# Designing a minibinder for a DUF5618 protein

The target is a DUF5618 domain-containing protein from Bacteroidota.

Target sequence: MKTKKQKENPWQYIDNAKQTLKTKAIKHGEFYTYPKYVKTAGHQAWTGVLLALDELMKYKGIVIKGRKDIDDYRNFVAKQNKKILDYLNSAYNYLHLLMGYDGDLDTNTAKRGLELAEHIIHWVEKQLPENYFHQKN

Starting binder: DAEELFFRLLQLYKWVKKMEHQAKKLGISKKIQDKVKKLLKEVGELIVELLKDADDEDEVKKISDDFDKARKETFELLEEIFKEEEEIEKKQ

Here is the predicted structure of the unmutated complex.
Amino acid sequence: MKTKKQKENPWQYIDNAKQTLKTKAIKHGEFYTYPKYVKTAGHQAWTGVLLALDELMKYKGIVIKGRKDIDDYRNFVAKQNKKILDYLNSAYNYLHLLMGYDGDLDTNTAKRGLELAEHIIHWVEKQLPENYFHQKN
Amino acid sequence: DAEELFFRLLQLYKWVKKMEHQAKKLGISKKIQDKVKKLLKEVGELIVELLKDADDEDEVKKISDDFDKARKETFELLEEIFKEEEEIEKKQ
Repeated sequence: MKTKKQKENPWQYIDNAKQTLKTKAIKHGEFYTYPKYVKTAGHQAWTGVLLALDELMKYKGIVIKGRKDIDDYRNFVAKQNKKILDYLNSAYNYLHLLMGYDGDLDTNTAKRGLELAEHIIHWVEKQLPENYFHQKN
Repeated sequence: DAEELFFRLLQLYKWVKKMEHQAKKLGISKKIQDKVKKLLKEVGELIVELLKDADDEDEVKKISDDFDKARKETFELLEEIFKEEEEIEKKQ
């Protein structure tokens, strides 16, 4: 029933977002040029955040049946670390709303969003075995 | 929802204000600078309207539609700014 699942790396999604911003969104001073690639980068980074949280839930034996929504992630994070919940809510705003939905061309928006994503993923890594996301199956 | 729209409007306001600053610095034509100033005022008015009408779903929907139009105009103006910047650099 379930396909054999390869462990996905949240950092690959973050790296992809950075590459999209650099090579396709094209920085011109303090602004990106192309909103569709800012939107793509926002979705890529946001997916990386959610993937990292999915892996932590899995590692802790937490199963949420069906498709998860943002409140499932918020509830999980709030039970673990309320400070990280603040970061998750901010990452939602910057990556999902401003970048993904609106294509906000201000380079500071993407910079802040990526910083939040990296912080959350690092927090996840501290709770997993060493090199968890860098191990290929 | 009204809270998400408010956040998005505030960020658009900051974005357009940064565009105004950059247009002045680069010596962009007065015509475009005036369009950016008008857009900034329009976004500010949407923020004020939302603060007044956050509980009125029909008004929030209307403000959301106006936000989308302002956002698209922002993209167009930024493209015009880049085009004029390029022309100025060619003359230098």

All structures and binding effects described here are computed predictions, not laboratory measurements.

## Design 1: F67Y and F82V

Problem: What do F67Y and F82V, in binder helix 3, do to the starting design?

Solution: Predicted affinity is far lower, so the start remains the incumbent, the best design so far. Tyr67 adds a hydrogen bond to target Asp102, but Val82 keeps only target His28, losing Thr33. Binder Arg8 also stops nestling against Asp102. Neither swap can be blamed alone.

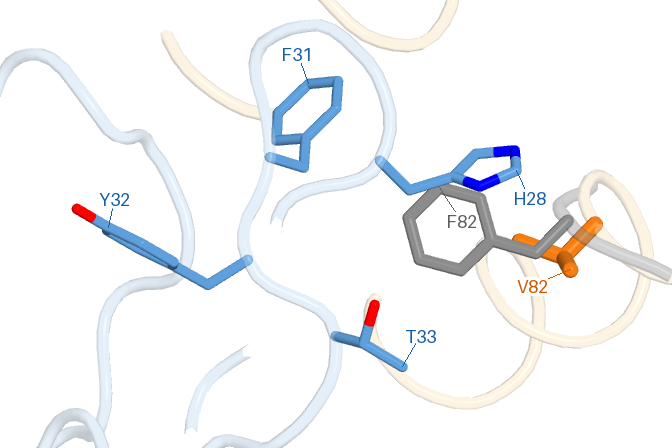
F82V near target His28, Phe31, Tyr32 and Thr33, with the old side chain gray, the new one orange and target residues blue. Each close-up shows one of several predicted models, with close polar atoms joined by dashes; the text goes by what most predictions agree on, which may be fewer bonds.

## Design 2: W15Q

Problem: How does W15Q, in helix 1, compare?

Solution: It ranks better and becomes the incumbent. Trp15 lies against target Phe31, Asp104 and Leu105, which Gln15 merely grazes. Binder Arg71 also no longer sits near the like-charged target Lys39. A smaller, polar side chain may suit this partly acidic loop surface better than a bulky ring.

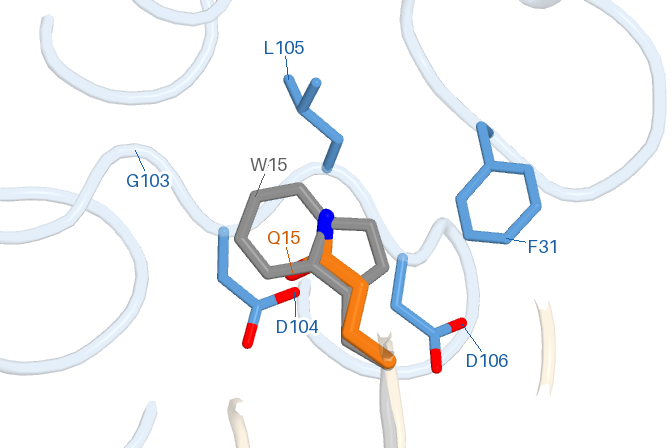
W15Q beside target Phe31, Asp104, Leu105 and Asp106.

## Design 3: E85L

Problem: What follows from E85L, late in helix 3?

Solution: The swap is expected to reduce affinity and is dropped. Glu85 rests against target His28 and hydrogen-bonds to it. Leucine cannot form that bond and finds no lasting contact in exchange, which probably explains the loss.

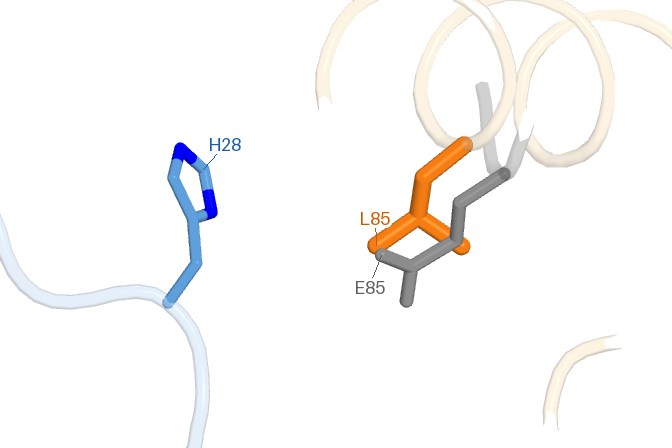
E85L beside target His28.

## Design 4: F7L, R71E, F75M and E85P

Problem: How do F7L in helix 1 and R71E, F75M and E85P in helix 3 fare?

Solution: They rank far worse and are discarded. No reliable binding arrangement emerges, so only the old contacts offer clues. Phe7 meets target Asn93 and Leu98, Phe75 meets Pro35 and Leu105, and Glu85 bonds to His28. Arg71 forms a salt bridge with target Asp102, which glutamate would likely repel, and proline may disturb the helix.

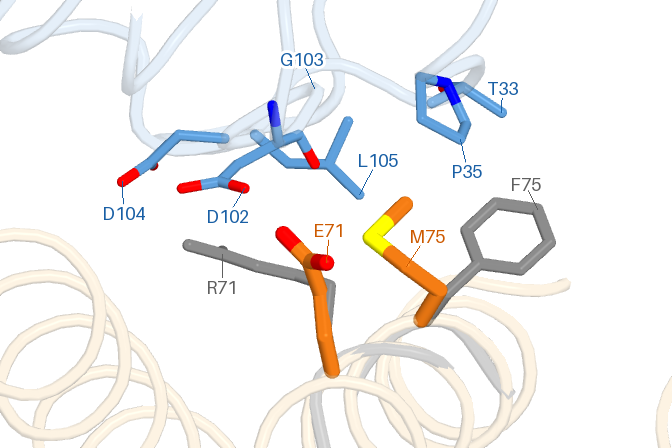
F75M and R71E laid onto the earlier pose, near target Pro35, Asp102 and Leu105.

## Design 5: K18E

Problem: What is the effect of K18E, in helix 1?

Solution: Predicted affinity is far lower, and the incumbent stays. Lys18 lies against target Phe31 and forms salt bridges with Glu30 and Asp106. With glutamate there, the binder has no dependable placement. The likely reason is that a negative charge between these acidic loops turns attraction into repulsion.

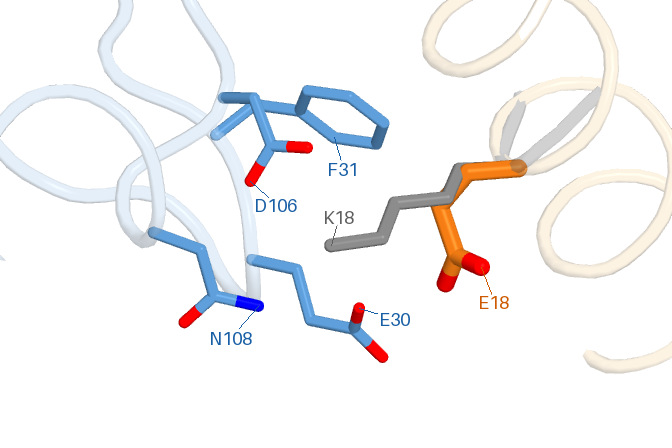
K18E laid onto the earlier pose, near target Glu30, Phe31 and Asp106.

## Design 6: F7V and F82A

Problem: Where does F7V in helix 1 with F82A in helix 3 rank?

Solution: It ranks far lower and is set aside. Val7 still touches target Asn93 but loses Leu98, while Ala82 gives up His28 and Thr33. New hydrogen bonds from binder Gln11 to target Asp104 and Thr109 apparently cannot offset the lost packing, though each swap's share is unknown.

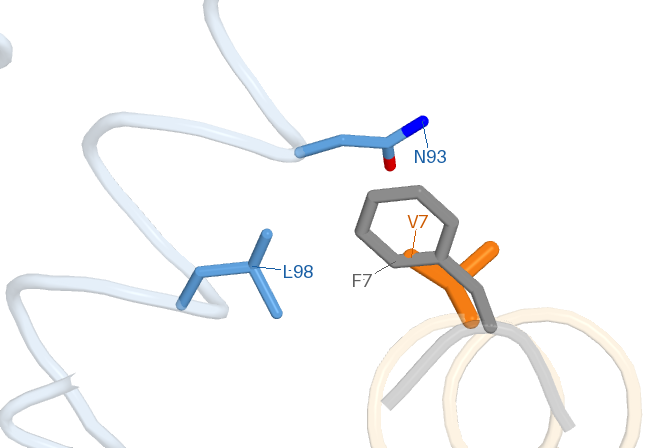
F7V beside target Asn93 and Leu98.

## Design 7: F67N

Problem: What happens with F67N alone, in helix 3?

Solution: Predicted affinity is about the same, so the incumbent keeps Phe67. That ring leans on target Asp102, which Asn67 hardly reaches. Binder Gln15 gains packing and a backbone hydrogen bond with target Leu105, while binder Asp68 comes near the like-charged Asp102. These effects may cancel, or the ring may matter little.

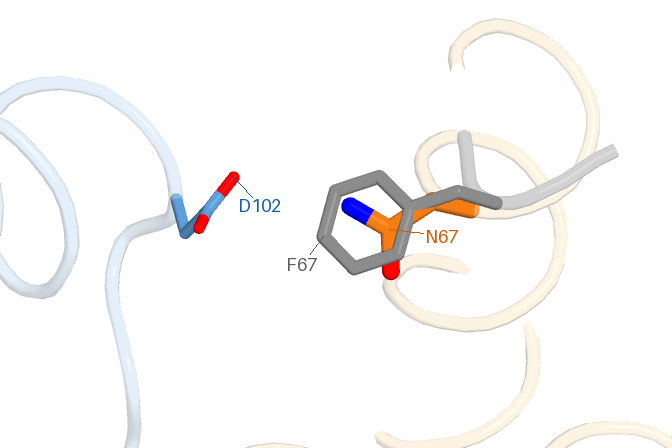
F67N beside target Asp102.

## Design 8: M19A, L78I, F82L and E85W

Problem: What comes of M19A in helix 1 with L78I, F82L and E85W in helix 3?

Solution: The set is expected to enhance affinity, and all four swaps enter the incumbent. Ala19 largely gives up methionine's contact with target Phe31, while Ile78 keeps Phe31 and Leu105. Leu82 holds target His28 and trades Thr33 for Phe31. Trp85 replaces the hydrogen bond to His28 with packing against His28 and Gly29.

Binder Gln15 also settles against target Asp104 and bonds to the Leu105 backbone. A closer fit around the target loops is plausible, but no single swap can take the credit.

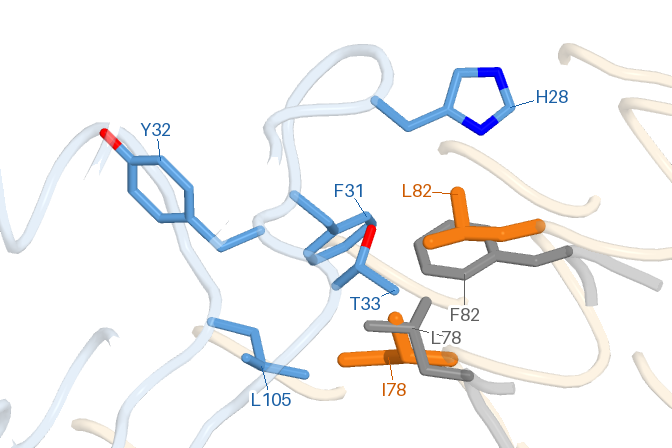
F82L and L78I near target His28, Phe31, Thr33 and Leu105.

## Design 9: Q15H, F67P, F75L and E89K

Problem: How do Q15H in helix 1 and F67P, F75L and E89K in helix 3 perform?

Solution: They are computed to be strongly unfavorable, and none is kept. The complex is too uncertain to show new contacts. At stake are Gln15's bond to target Leu105, Phe67's contact with Asp102 and Phe75's with Pro35, Gly103 and Leu105; Glu89 only brushes His28. A mid-helix proline, unable to donate a backbone hydrogen bond, is one suspect.

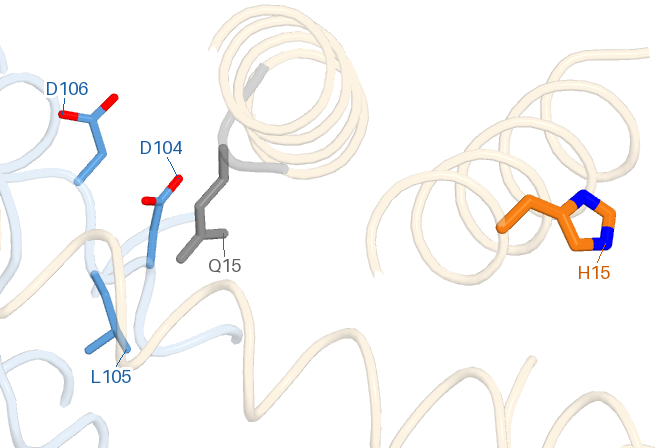
Q15H laid onto the earlier pose, near target Asp104, Leu105 and Asp106.

## Design 10: R8H, Q15D, Q22S and R71F

Problem: What about R8H, Q15D and Q22S in helix 1 with R71F in helix 3?

Solution: The design ranks far worse and is dropped. Its position on the target is unresolved. It removes the arginines that form salt bridges with target Asp102, shortens the side chain touching target Glu30 and Phe31, and puts an acid where Gln15 meets target Asp104. Poorer charge matching is a reasonable guess.

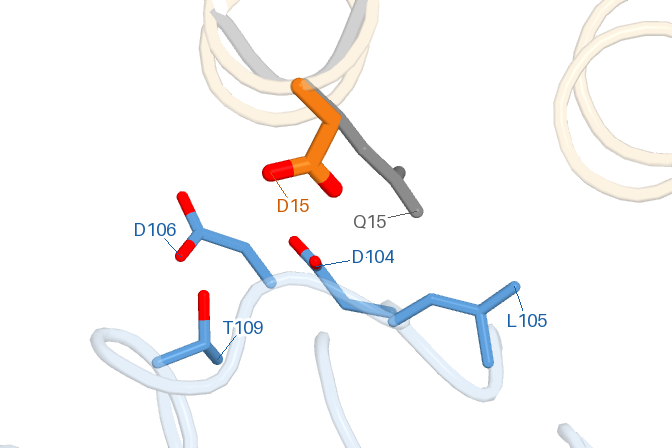
Q15D laid onto the earlier pose, near target Asp104, Leu105, Asp106 and Thr109.

## Design 11: W85D

Problem: How does W85D, in helix 3, affect the ranking?

Solution: It ranks far lower, so Trp85 stays. The ring's contacts with target His28 and Gly29 vanish, and the binder adopts a different pose in which Asp85 forms a salt bridge with target Lys83. Aspartate may be too short to hold the His28 loop as tryptophan or glutamate does.

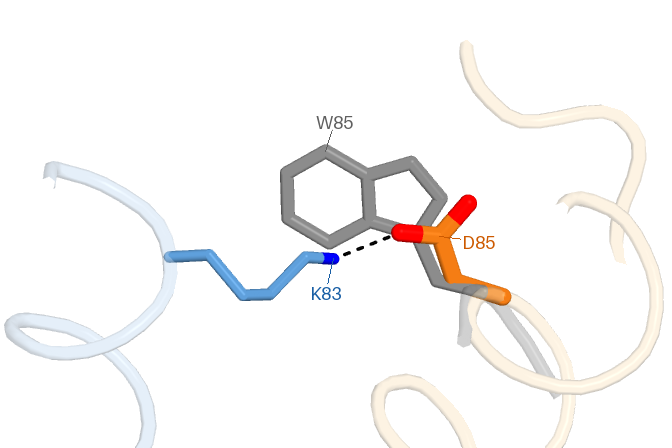
W85D near target Lys83, with the old binder laid onto the new pose.

## Design 12: Q11I, Q22H, R71M and I78Y

Problem: What results from Q11I and Q22H in helix 1 with R71M and I78Y in helix 3?

Solution: Predicted affinity is much lower, and the incumbent stands. No trustworthy complex appears. Met71 cannot keep arginine's salt bridge to target Asp102, and Tyr78 might crowd target Phe31 and Leu105. Changing Gln11, against target Leu98, or Gln22, against Glu30 and Phe31, could also contribute.

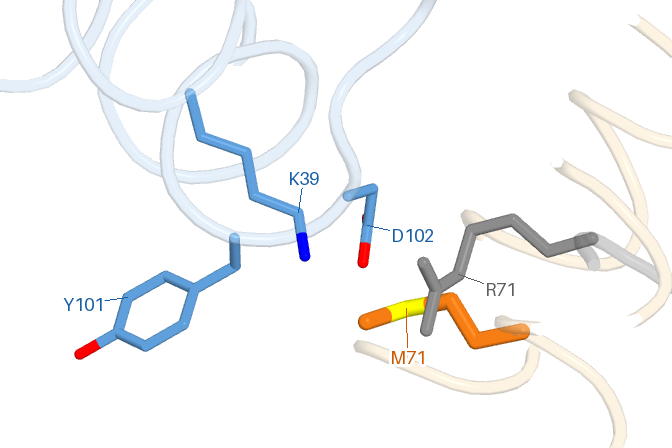
R71M near target Lys39, Tyr101 and Asp102.

## Design 13: F75L

Problem: What does F75L, in helix 3, do by itself?

Solution: It ranks about level and is not adopted. Leu75 keeps phenylalanine's contacts with target Pro35 and Leu105, losing only Gly103. An aromatic ring therefore seems dispensable here, and this swap alone is unlikely to explain design 9.

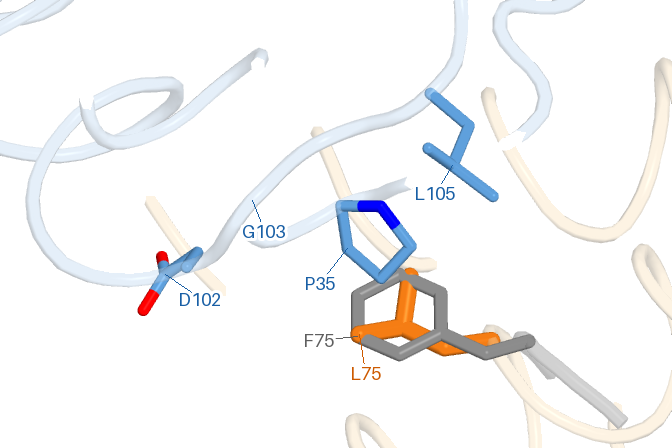
F75L near target Pro35, Gly103 and Leu105.

## Design 14: F7M, R8I, F75H and E89M

Problem: How do F7M and R8I in helix 1 combine with F75H and E89M in helix 3?

Solution: The combination ranks far worse and is discarded. Ile8 cannot form a salt bridge with target Asp102. The other swaps alter Phe7 against target Asn93 and Leu98, Phe75 against Pro35, Gly103 and Leu105, and the peripheral Glu89. Without a credible bound structure, the cause stays open.

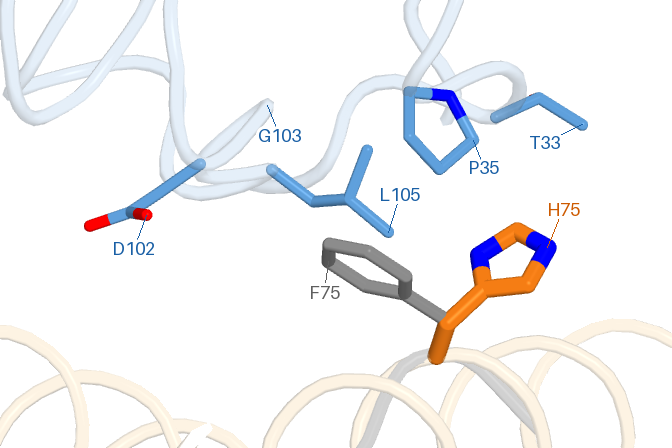
F75H laid onto the earlier pose, near target Pro35, Asp102, Gly103 and Leu105.

## Design 15: E4P and R8L

Problem: What is predicted for E4P and R8L, early in helix 1?

Solution: They are expected to reduce affinity sharply, and neither is kept. Glu4 touches target Leu97 and hydrogen-bonds to Tyr92, while Arg8 pairs with Asp102. Neither new side chain can make those polar links, which may be why the binder finds no settled position.

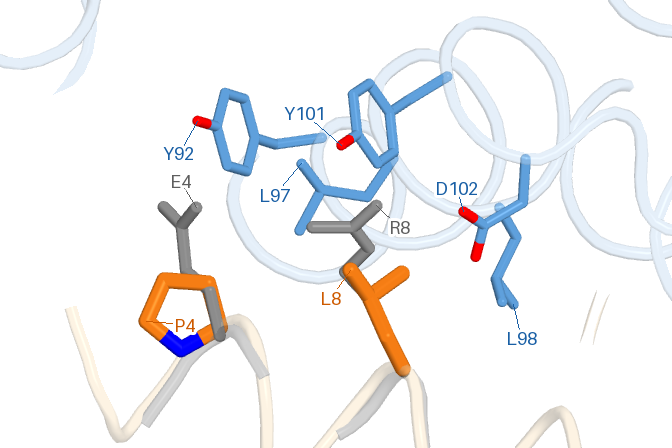
R8L and E4P near target Tyr92, Leu97 and Asp102.

## Design 16: Q11A and F75H

Problem: How does Q11A in helix 1 fare with F75H in helix 3?

Solution: Predicted affinity is higher, and the pair joins the incumbent. Ala11 preserves glutamine's contact with target Leu98. His75 retains the packing against target Pro35, Gly103 and Leu105, and its ring nitrogens allow new hydrogen bonds to the backbone of Asp102 and Gly103. These bonds may help, although neither swap is tested alone. The result also suggests that design 14 suffers from its other swaps.

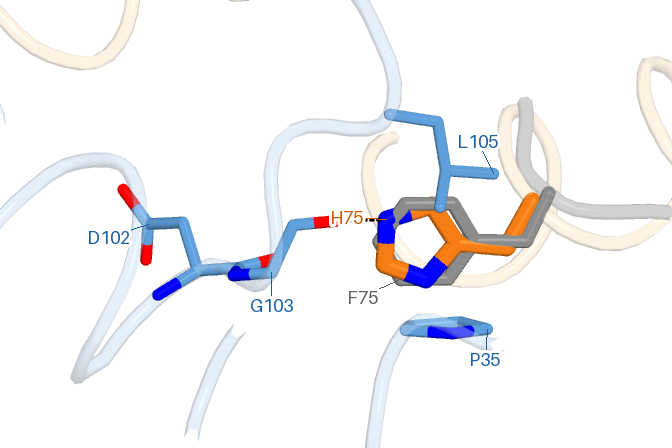
F75H near target Pro35, Asp102, Gly103 and Leu105.

## What the predictions favor

Design 16 is the best overall, carrying Q11A, W15Q, M19A, F75H, L78I, F82L and E85W. It ranks far better than the start, with a confidently modelled interface.

Final binder: DAEELFFRLLALYKQVKKAEHQAKKLGISKKIQDKVKKLLKEVGELIVELLKDADDEDEVKKISDDFDKARKETHELIEEILKEWEEIEKKQ

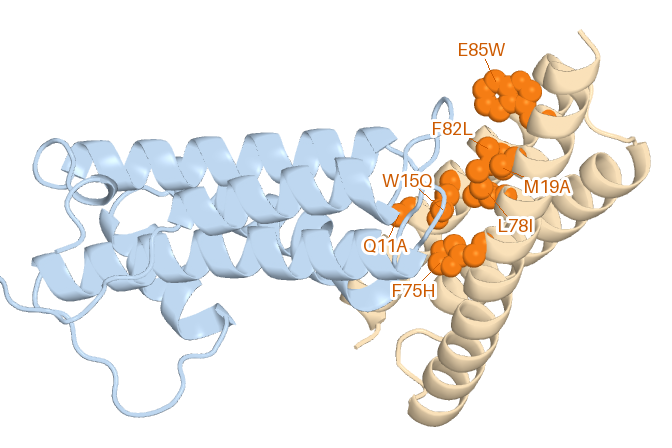
The final complex, target pale blue and binder pale orange, with side chains that differ from the start as orange spheres.

The predictions favor positive charge facing the target's acids: binder Lys18 between Glu30 and Asp106, and Arg8 and Arg71 at Asp102. Only Lys18 is tested alone, but every design replacing either arginine ranks far worse.

Elsewhere they favor side chains that fit the surface, sometimes with a hydrogen bond. In helix 1, Glu4 bonds to target Tyr92, Phe7 and Ala11 meet target Leu98, and Gln15, preferred over tryptophan, bonds to the target's Leu105 backbone. In helix 3, His75 combines packing with backbone bonds, hydrophobic Ile78 and Leu82 cover target Phe31, and Trp85 lies along target His28 and Gly29. Binder position 67 tolerates asparagine, and 75 tolerates leucine.

The clearest things to avoid are an acid at binder position 18 and leucine or aspartate at 85. Combined swaps also argue, less firmly, against very small side chains at 7 and 82 and prolines in the binding helices.